Engineer: The target is an HK97 gp10 family phage protein from Methanobrevibacter: MVKVYLDIKEMGNVLDNIDTLGEKIVDNVASNLQGNLKMESPVDHGRLQGSWDIFNDGPLEKTVASSANYAEYVNDGTGLYGPHKTLIKPTNKKVLKFTPSKGKFKGMPIYTPYSRGIKPRKFVEKSMERTSNRIPELVIHSINQAKLG

The starting design is an 85-residue minibinder: QKYYRIRIRLPPGKLTLSEVFEKLLKKYEDKKISDKELYKDIEEEIKELFKEDPDDDKDSPDELKMNFKLFVPLAFLLVKKLRKQ

Folding the sequences together gives this model.
């Protein structure tokens, strides 16, 4: 259990400054989440690590999102390991083609009628849980930053 | 293009922060209950406030959980400070 300690000497103005406090809280939580998403993104997906940005939807609303269109595939998995648990098959061709960037067959095009897919990494859920566990500390920090004066 | 969006907002739904806190303070301003009981009651009140706005279901279950964990400690500390003890 995380204990929350708050040294508040001037809480009397809290209602007068509630929106400023809310803005600070949302900013700090969004920044923490972005950091966790970057840290938890698989290292062999460096474009994904750098893809997480914060978008300002309003003073009390932020969105953290990836610019990498494959973020769902990495997090949720694909093929047999994905949400539908079905082999990946070509849609407009007889075979899939890919060229491994590592390993024994590096640089060699490989042709196959289907693929098993990739296993889910579930790093987004992990990142959200890490942020959620720190929220009491982030709220206290935000209150102190705002000096609810 | 944005992918895998996680929205963080206060409050979740259509009420303003001031409206939510005014409702909570009015309900608890004269109650004499322990901090533990107050926290538990605030948790339930926030949970019910989220249910009262049916058009705010844009948040995923994980987003709702995170935004709920964000708002409850804030609401508890403010109500505790401002209620009559």
């Amino acid at each position: 259990m995380v204990k929350v300690y708050l040294d508040i000497k001037e809480m009397g103005n809290v209602l007068d400054n509630i929106d400023t406090l809310g803005e600070k809280i949302v900013d700090n939580v969004a920044s923490n989440l972005q950091g966790n998403l970057k840290m938890e993104s698989p290292v062999d997906h460096g474009r994904l690590q750098g893809s997480w940005d914060i978008f300002n939807d309003g003073p009390l609303e932020k969105t953290v999102a990836s610019s990498a269109n494959y973020a769902e595939y990495v997090n949720d998995g694909t093929g047999l390991y994905g949400p539908h648990k079905t082999l990946i098959k070509p849609t407009n061709k007889k075979v899939l083609k890919f060229t491994p960037s590592k390993g024994k067959f590096k640089g060699m095009p490989i042709y196959t009628p289907y693929s098993r897919g990739i296993k889910p990494r579930k790093f987004v859920e992990k990142s959200m849980e890490r942020t959620s566990n720190r929220i009491p500390e982030l709220v206290i920090h935000s209150i102190n930053q705002a000096k609810l004066g | 293009q944005k992918y895998y969006r996680i929205r963080i907002r206060l409050p979740p739904g259509k009420l303003t922060l001031s409206e939510v806190f005014e409702k909570l303070l009015k309900k608890y301003e004269d109650k004499k209950i322990s901090d533990k009981e107050l926290y538990k009651d605030i948790e339930e009140e926030i949970k019910e406030l989220f249910k009262e706005d049916p058009d705010d279901d844009k948040d995923s279950p994980d987003e709702l959980k995170m935004n709920f964990k964000l708002f409850v400690p804030l609401a508890f500390l403010l109500v505790k400070k401002l209620r009559k003890q």

Where does it sit?

Analyst: The structures and binding effects here are all computed, not measured. The binder's first strand pairs with the target strand around Lys62 to Ser66. Its first and fourth helices cover a hydrophobic surface that includes target Ile18, Ile25, Met128 and Ile135.

Engineer: What does the binder edit Asp55Lys do?

Analyst: Asp55, in the third helix, has no steady target contact. Predicted affinity is about unchanged, so the start remains the incumbent, the design to beat. Lysine finds no partner either.

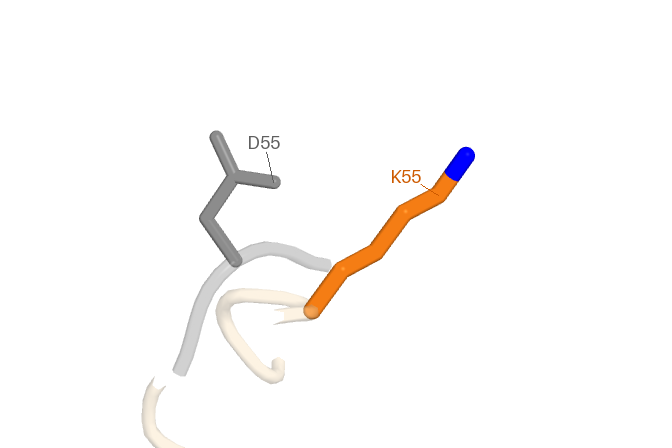
Asp55Lys, old side chain gray and new orange, with no target residue (blue in other close-ups) near enough to draw. Throughout, dashed lines are the polar contacts of just the one model drawn; only those that persist from model to model count as bonds in the text.

Engineer: Arg7Ile, Leu17Ala and Leu70Ile?

Analyst: The originals meet target Glu61, through a salt bridge, Ile18 and Ile135, respectively. Predicted affinity falls. Position 7 loses its bridge, alanine loses contact, and Ile70 moves to target Val139. Any of these could contribute.

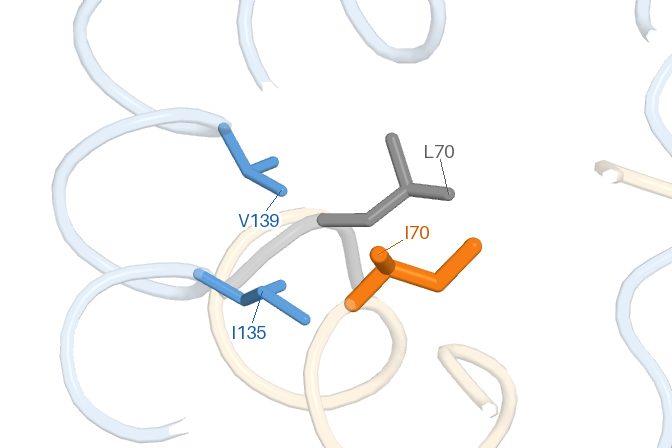
Leu70Ile with target Ile135 and Val139, the old binder overlaid on the new pose.

Engineer: Tyr4Phe, Leu78Pro and Leu82Gly?

Analyst: Tyr4 hydrogen-bonds to target Asn75 and Asp76, while the leucines lie near target Val14 and Leu15. This is a far poorer predicted binder, with no reliable placement. Proline and glycine may destabilize the fourth helix.

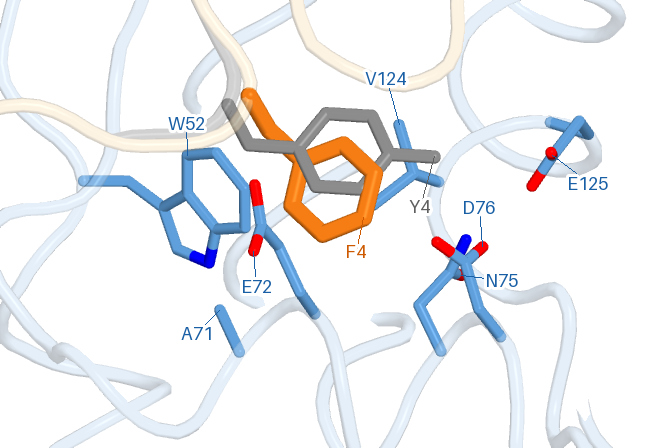
Tyr4Phe with target Trp52, Asn75 and Asp76.

Engineer: Tyr3Gln, Ile6Thr and Ser18Phe?

Analyst: Tyr3 lies along target Ser66 to Asn69, Ile6 against target Leu33 and Met128, and Ser18 grazes target Ile18. Predicted affinity falls sharply, and no dependable pose emerges. Polar threonine may suit that greasy patch poorly.

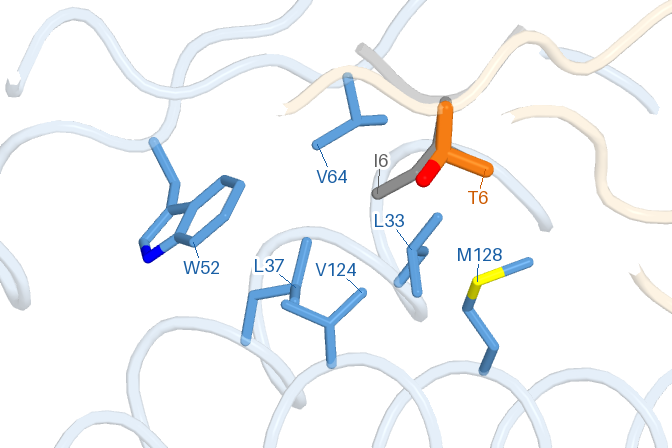
Ile6Thr with target Leu33, Val64 and Met128.

Engineer: Ile8Arg, Leu70Trp and Leu77Val?

Analyst: Ile8 touches target Val26, Val29 and Ala30, Leu70 meets target Ile135, and Leu77 skims target Ile143. The combination is predicted to be severely damaging. The pose is uncertain, but buried charge or added bulk could be responsible.

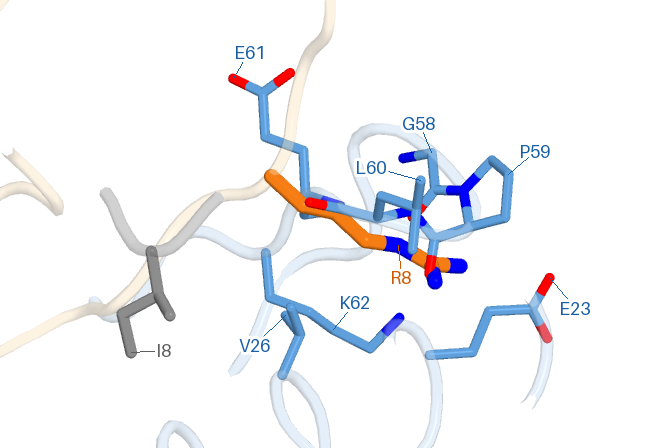
Ile8Arg overlaid on the earlier pose, with target Val26, Leu60 and Lys62.

Engineer: Tyr3Arg, Ile6Val and Leu17Glu?

Analyst: Tyr3 and Ile6 pair with the target strand, and Leu17 touches target Ile18. The variant underperforms badly in silico. Valine keeps the main contacts, but arginine covers less of the target loop and glutamate disengages, making those two likelier causes.

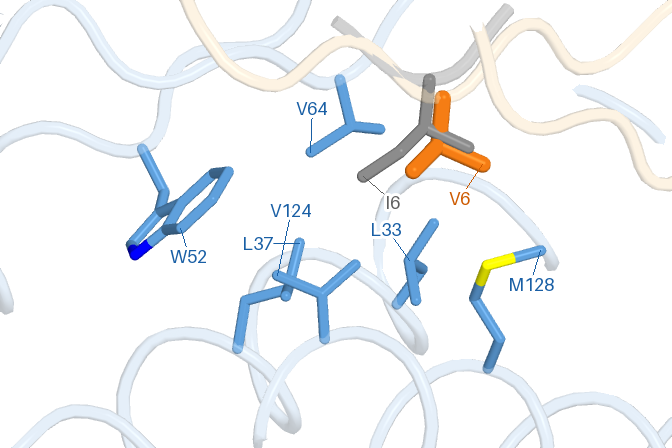
Ile6Val with target Leu33, Val64 and Met128.

Engineer: Tyr4His, Phe21Asp and Leu74Tyr?

Analyst: Tyr4 occupies the pocket by target Trp52, Phe21 touches target Ile18, and Leu74 spans target Ile25 and Val139. This is expected to be a much weaker binder. Histidine keeps a hydrogen bond to target Asn75, but both helix positions lose contact, suggesting that their hydrophobic packing matters.

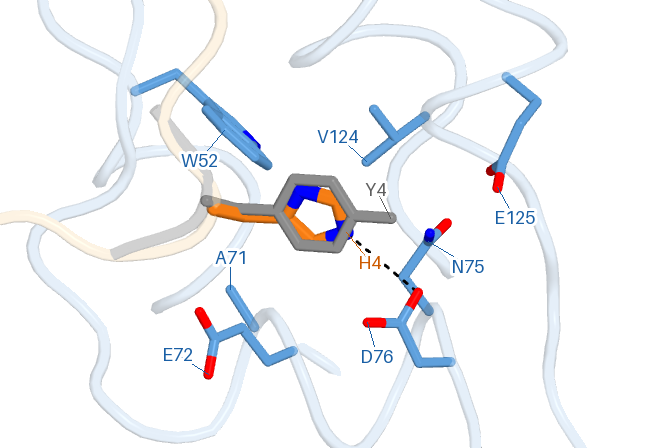
Tyr4His with target Trp52, Glu72 and Asn75.

Engineer: Tyr4Ile, Met66Phe and Phe76Tyr?

Analyst: Tyr4 holds that pocket, Met66 touches target Met128 and Thr131, and Phe76 has no steady partner. Predicted affinity rises, making this the incumbent. In a shifted pose, Ile4 fills the pocket and makes a backbone hydrogen bond with target Ser66. Phe66 reaches target Ile25, Val29 and Ile135, while Tyr76 stays unengaged. Better hydrophobic fit is plausible, though no edit is isolated.

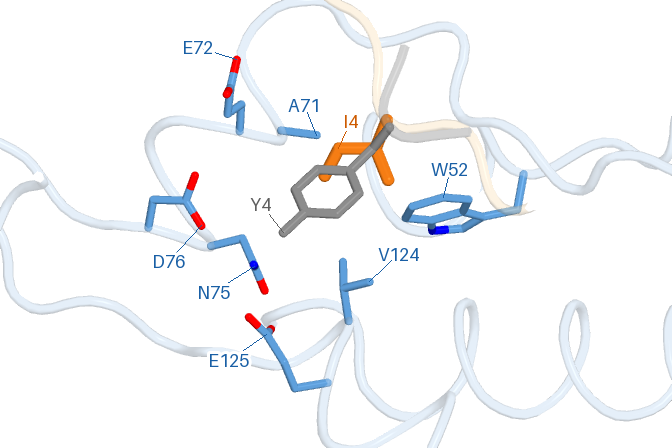
Tyr4Ile with target Trp52, Ala71 and Val124.

Engineer: On that incumbent, Arg5Tyr, Arg7Asn and Leu70Met?

Analyst: Arg5 rests on target Thr63 and Ala65, Arg7 bridges to target Glu61, and Leu70 touches target Pro136. The variant underperforms in silico. Tyrosine keeps the same neighbors, methionine reaches target Ile25, Val29 and Ile135, and asparagine hydrogen-bonds to target Glu61 and Thr63. Those bonds may not repay the lost charge pair.

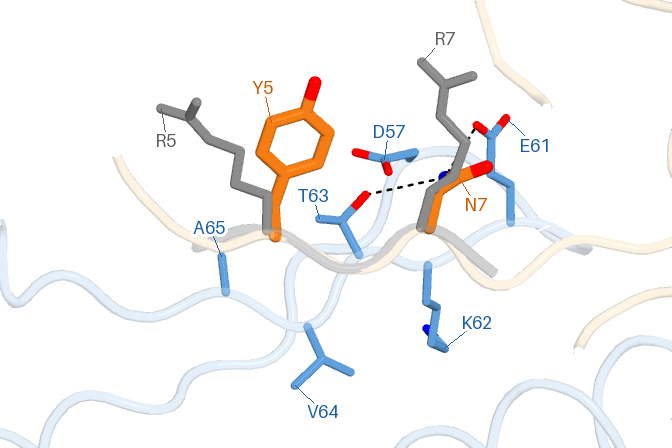
Arg7Asn and Arg5Tyr with target Glu61, Thr63 and Ala65.

Engineer: Leu64Ile alone?

Analyst: Leu64, in the fourth helix, contacts target Leu33, Met128 and Thr131. The edit is predicted to be tolerated, and the incumbent stays. Isoleucine keeps those partners, probably because its size and chemistry are similar.

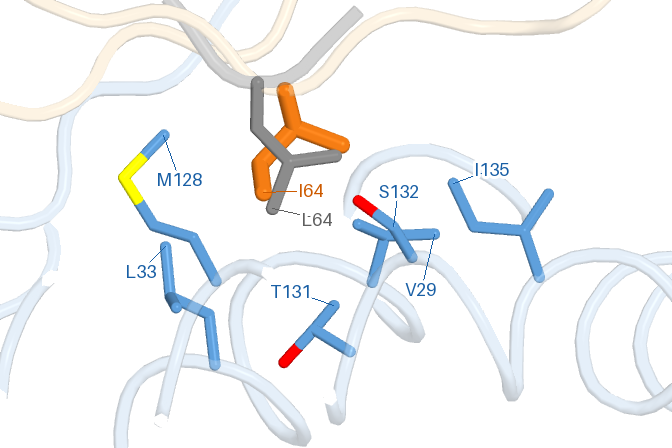
Leu64Ile with target Leu33, Met128 and Thr131.

Engineer: Ser18Lys, Glu45Asp and Phe71Leu?

Analyst: Ser18 hydrogen-bonds to target Asp19, Glu45 has no steady partner, and Phe71 leans on target Ile25. Predicted affinity falls steeply. Lysine gains a salt bridge to target Asp16 and Asp45 stays unengaged, but leucine scarcely reaches target Ile25. Lost aromatic packing may outweigh the new bridge.

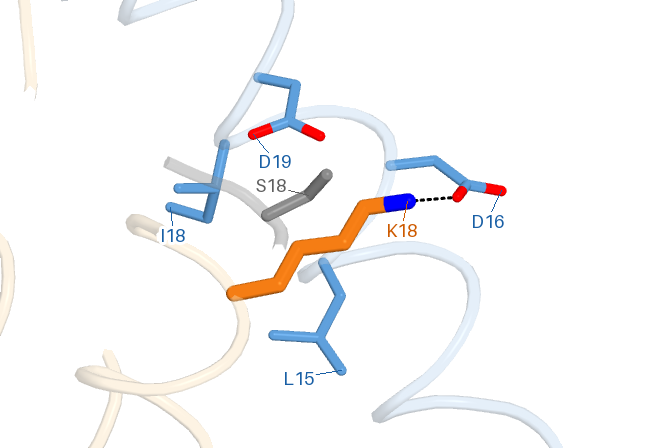
Ser18Lys with target Leu15, Asp16 and Asp19.

Engineer: Ser18Tyr, Leu64Tyr and Lys69Ile?

Analyst: Ser18 bonds to target Asp19, Leu64 sits by target Leu33 and Met128, and Lys69 lacks lasting contact. This is a poorer predicted binder. Tyr18 loses the bond, Ile69 grazes target Ile135, and Tyr64 hydrogen-bonds to target Asn75 and Glu125. The pose shifts, perhaps to accommodate the larger rings.

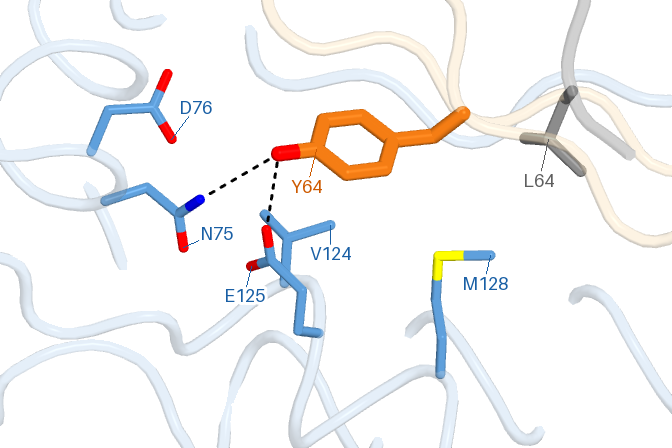
Leu64Tyr with target Asn75, Glu125 and Met128, the old binder overlaid on the new pose.

Engineer: Ile8Val, Leu64Ala and Leu78Tyr?

Analyst: Ile8 touches target Val29 and Ala30, Leu64 the patch around target Met128, and Leu78 target Ile18. Predicted affinity holds about level, so the incumbent stands. Valine preserves the backbone pairing, alanine loses contact, and tyrosine adds target Leu15. Gains and losses may cancel.

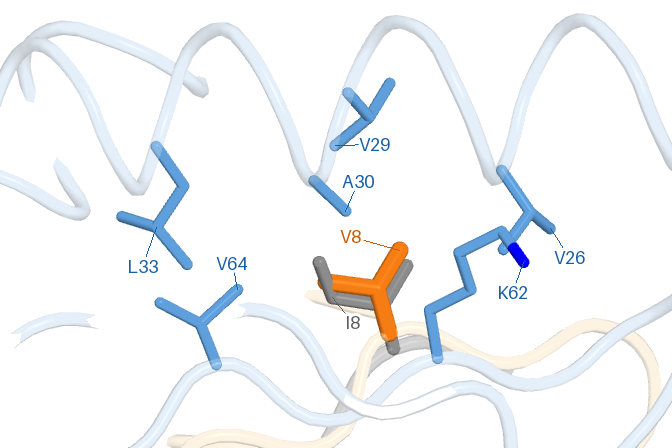
Ile8Val with target Val26, Val29 and Ala30.

Engineer: Gln1Trp, Tyr3Leu and Phe71Arg?

Analyst: Gln1 brushes target Asn69, Tyr3 covers target Ser67 to Asn69, and Phe71 meets target Ile25. The variant is expected to be a weaker binder. Tryptophan and leucine touch only target Asn69, and arginine finds no partner. Losing either original ring could be costly.

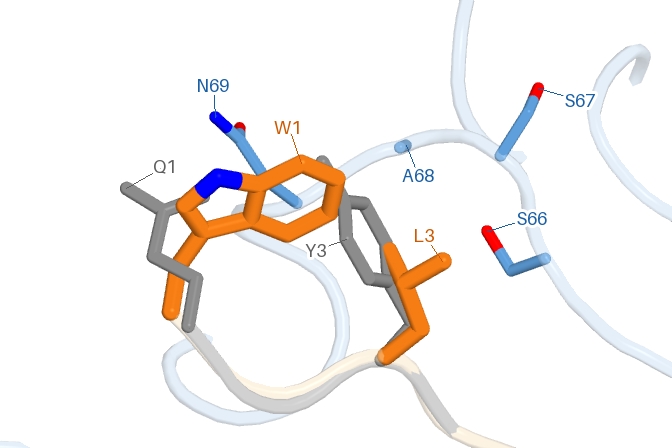
Tyr3Leu and Gln1Trp with target Ser66 to Asn69.

Engineer: What about Leu17Gln?

Analyst: Leu17, in the first helix, rests on target Ile18. The edit is neutral in silico and is not kept. Gln17 touches target Leu60 and makes a backbone hydrogen bond with target Asp19, possibly offsetting the lost packing.

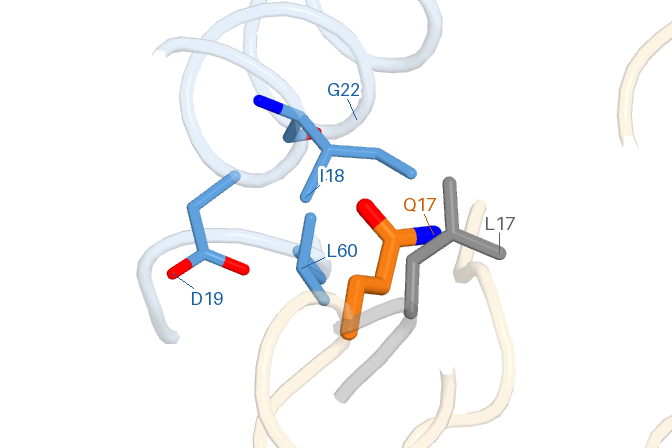
Leu17Gln with target Ile18, Asp19 and Leu60.

Engineer: And Lys65Met?

Analyst: Lys65, in the fourth helix, only grazes target Ile135. The edit is predicted to be advantageous and joins the incumbent. Methionine has no steady target contact, but the pose shifts, bringing binder Leu10 onto target Val26 and binder Leu17 onto target Leu60. The contacts do not clearly explain the gain.

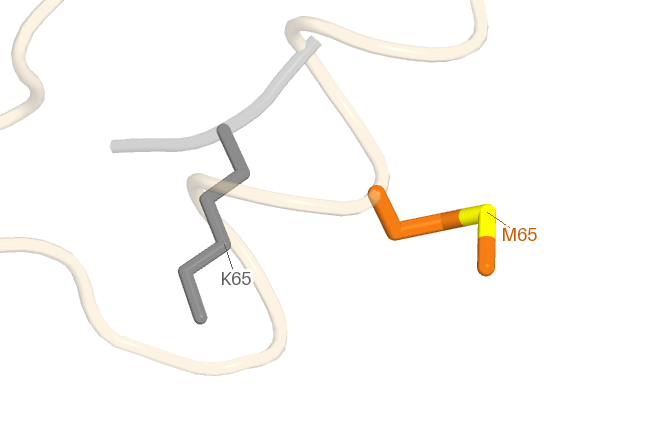
Lys65Met, the old binder overlaid on the new pose, with no target residue near enough to draw.

Engineer: Ile6Val by itself?

Analyst: Ile6 contacts target Leu33, Val124 and Met128. Predicted affinity barely moves, and isoleucine stays. Valine loses target Val124 but retains the rest, including backbone pairing. This suggests that its companion edits caused the earlier drop, although the background now differs.

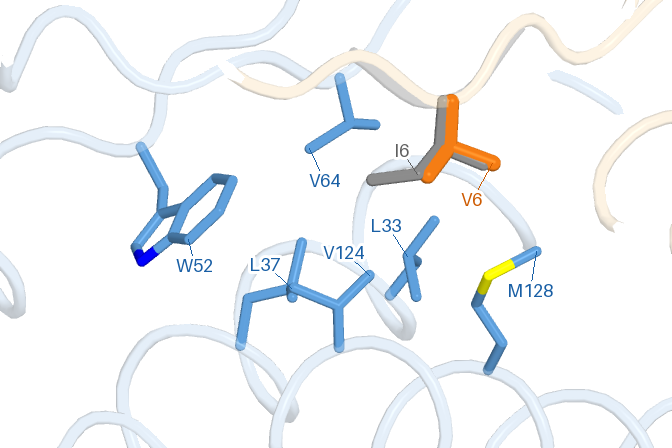
Ile6Val with target Leu33, Val124 and Met128.

Engineer: Ile4Leu, Phe66Met and Leu70Met?

Analyst: Ile4 fills the target Trp52 pocket, Phe66 spans target Val29, Met128, Thr131 and Ile135, and Leu70 touches target Ile135. Predicted affinity falls. Leu4 keeps the pocket but loses its backbone bond to target Ser66, and Met66 retains only target Met128. The wider reach of Met70 apparently does not compensate.

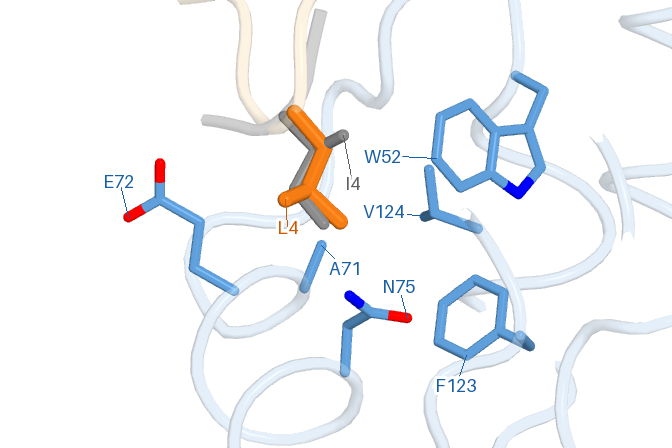
Ile4Leu with target Trp52, Ala71 and Val124.

Engineer: Lys2Ile, Asp62Leu and Pro73Thr?

Analyst: Lys2 touches target Glu72, Asp62 sits near the like-charged target Glu125, and Pro73 skims target Ile135 and Val139. The variant outperforms in silico and becomes the incumbent. The strand slides by two residues, so Ile2 takes the target Trp52 pocket and Ile4 moves to target Leu33 and Leu37. Leu62 lies against target Glu125 and Met128, and Thr73 against target Ile135 and Pro136. The new register, relief of repulsion and removal of a helical proline could each help.

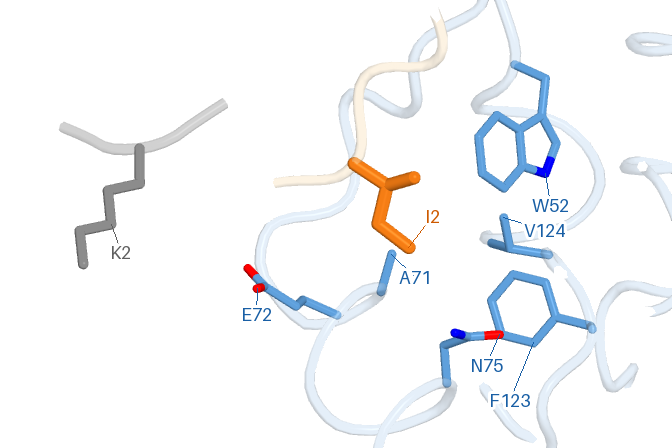
Lys2Ile with target Trp52, Ala71 and Val124, the old binder overlaid on the new pose.

Engineer: Which design is best overall?

Analyst: That one, a far better predicted binder than the start. It carries Lys2Ile, Tyr4Ile, Asp62Leu, Lys65Met, Met66Phe, Pro73Thr and Phe76Tyr: QIYIRIRIRLPPGKLTLSEVFEKLLKKYEDKKISDKELYKDIEEEIKELFKEDPDDDKDSPLELMFNFKLFVTLAYLLVKKLRKQ

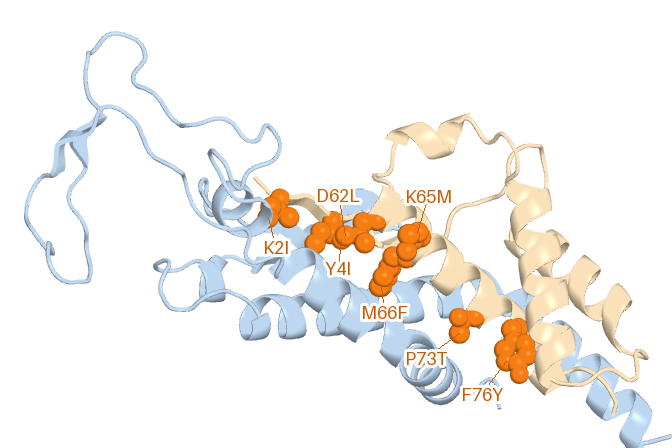
The final complex, target pale blue and binder pale orange, with side chains that differ from the start as orange spheres.

Engineer: What does this target want from a binder?

Analyst: The predictions favor a strand with branched hydrophobic side chains at alternating positions, here isoleucines 2, 4, 6 and 8. Their backbones pair with target Ser66, Val64, Lys62 and Leu60, while their side chains fill a groove running from target Trp52 past Leu33 to Val26.

They also favor a hydrophobic helix face alongside, with aromatic Phe66 and aliphatic Leu70 and Leu74 covering target Ile25, Val29 and Ile135, and uncharged Leu62 near target Glu125. Binder Leu17 and Phe21 cover target Ile18, and Tyr3, Arg7 and Phe71 appear worth keeping.

They disfavor charges at hydrophobic contacts, a polar residue at position 6, and added proline or glycine in the fourth helix. Most of that evidence comes from combined edits, so the pattern is firmer than the case for any one residue.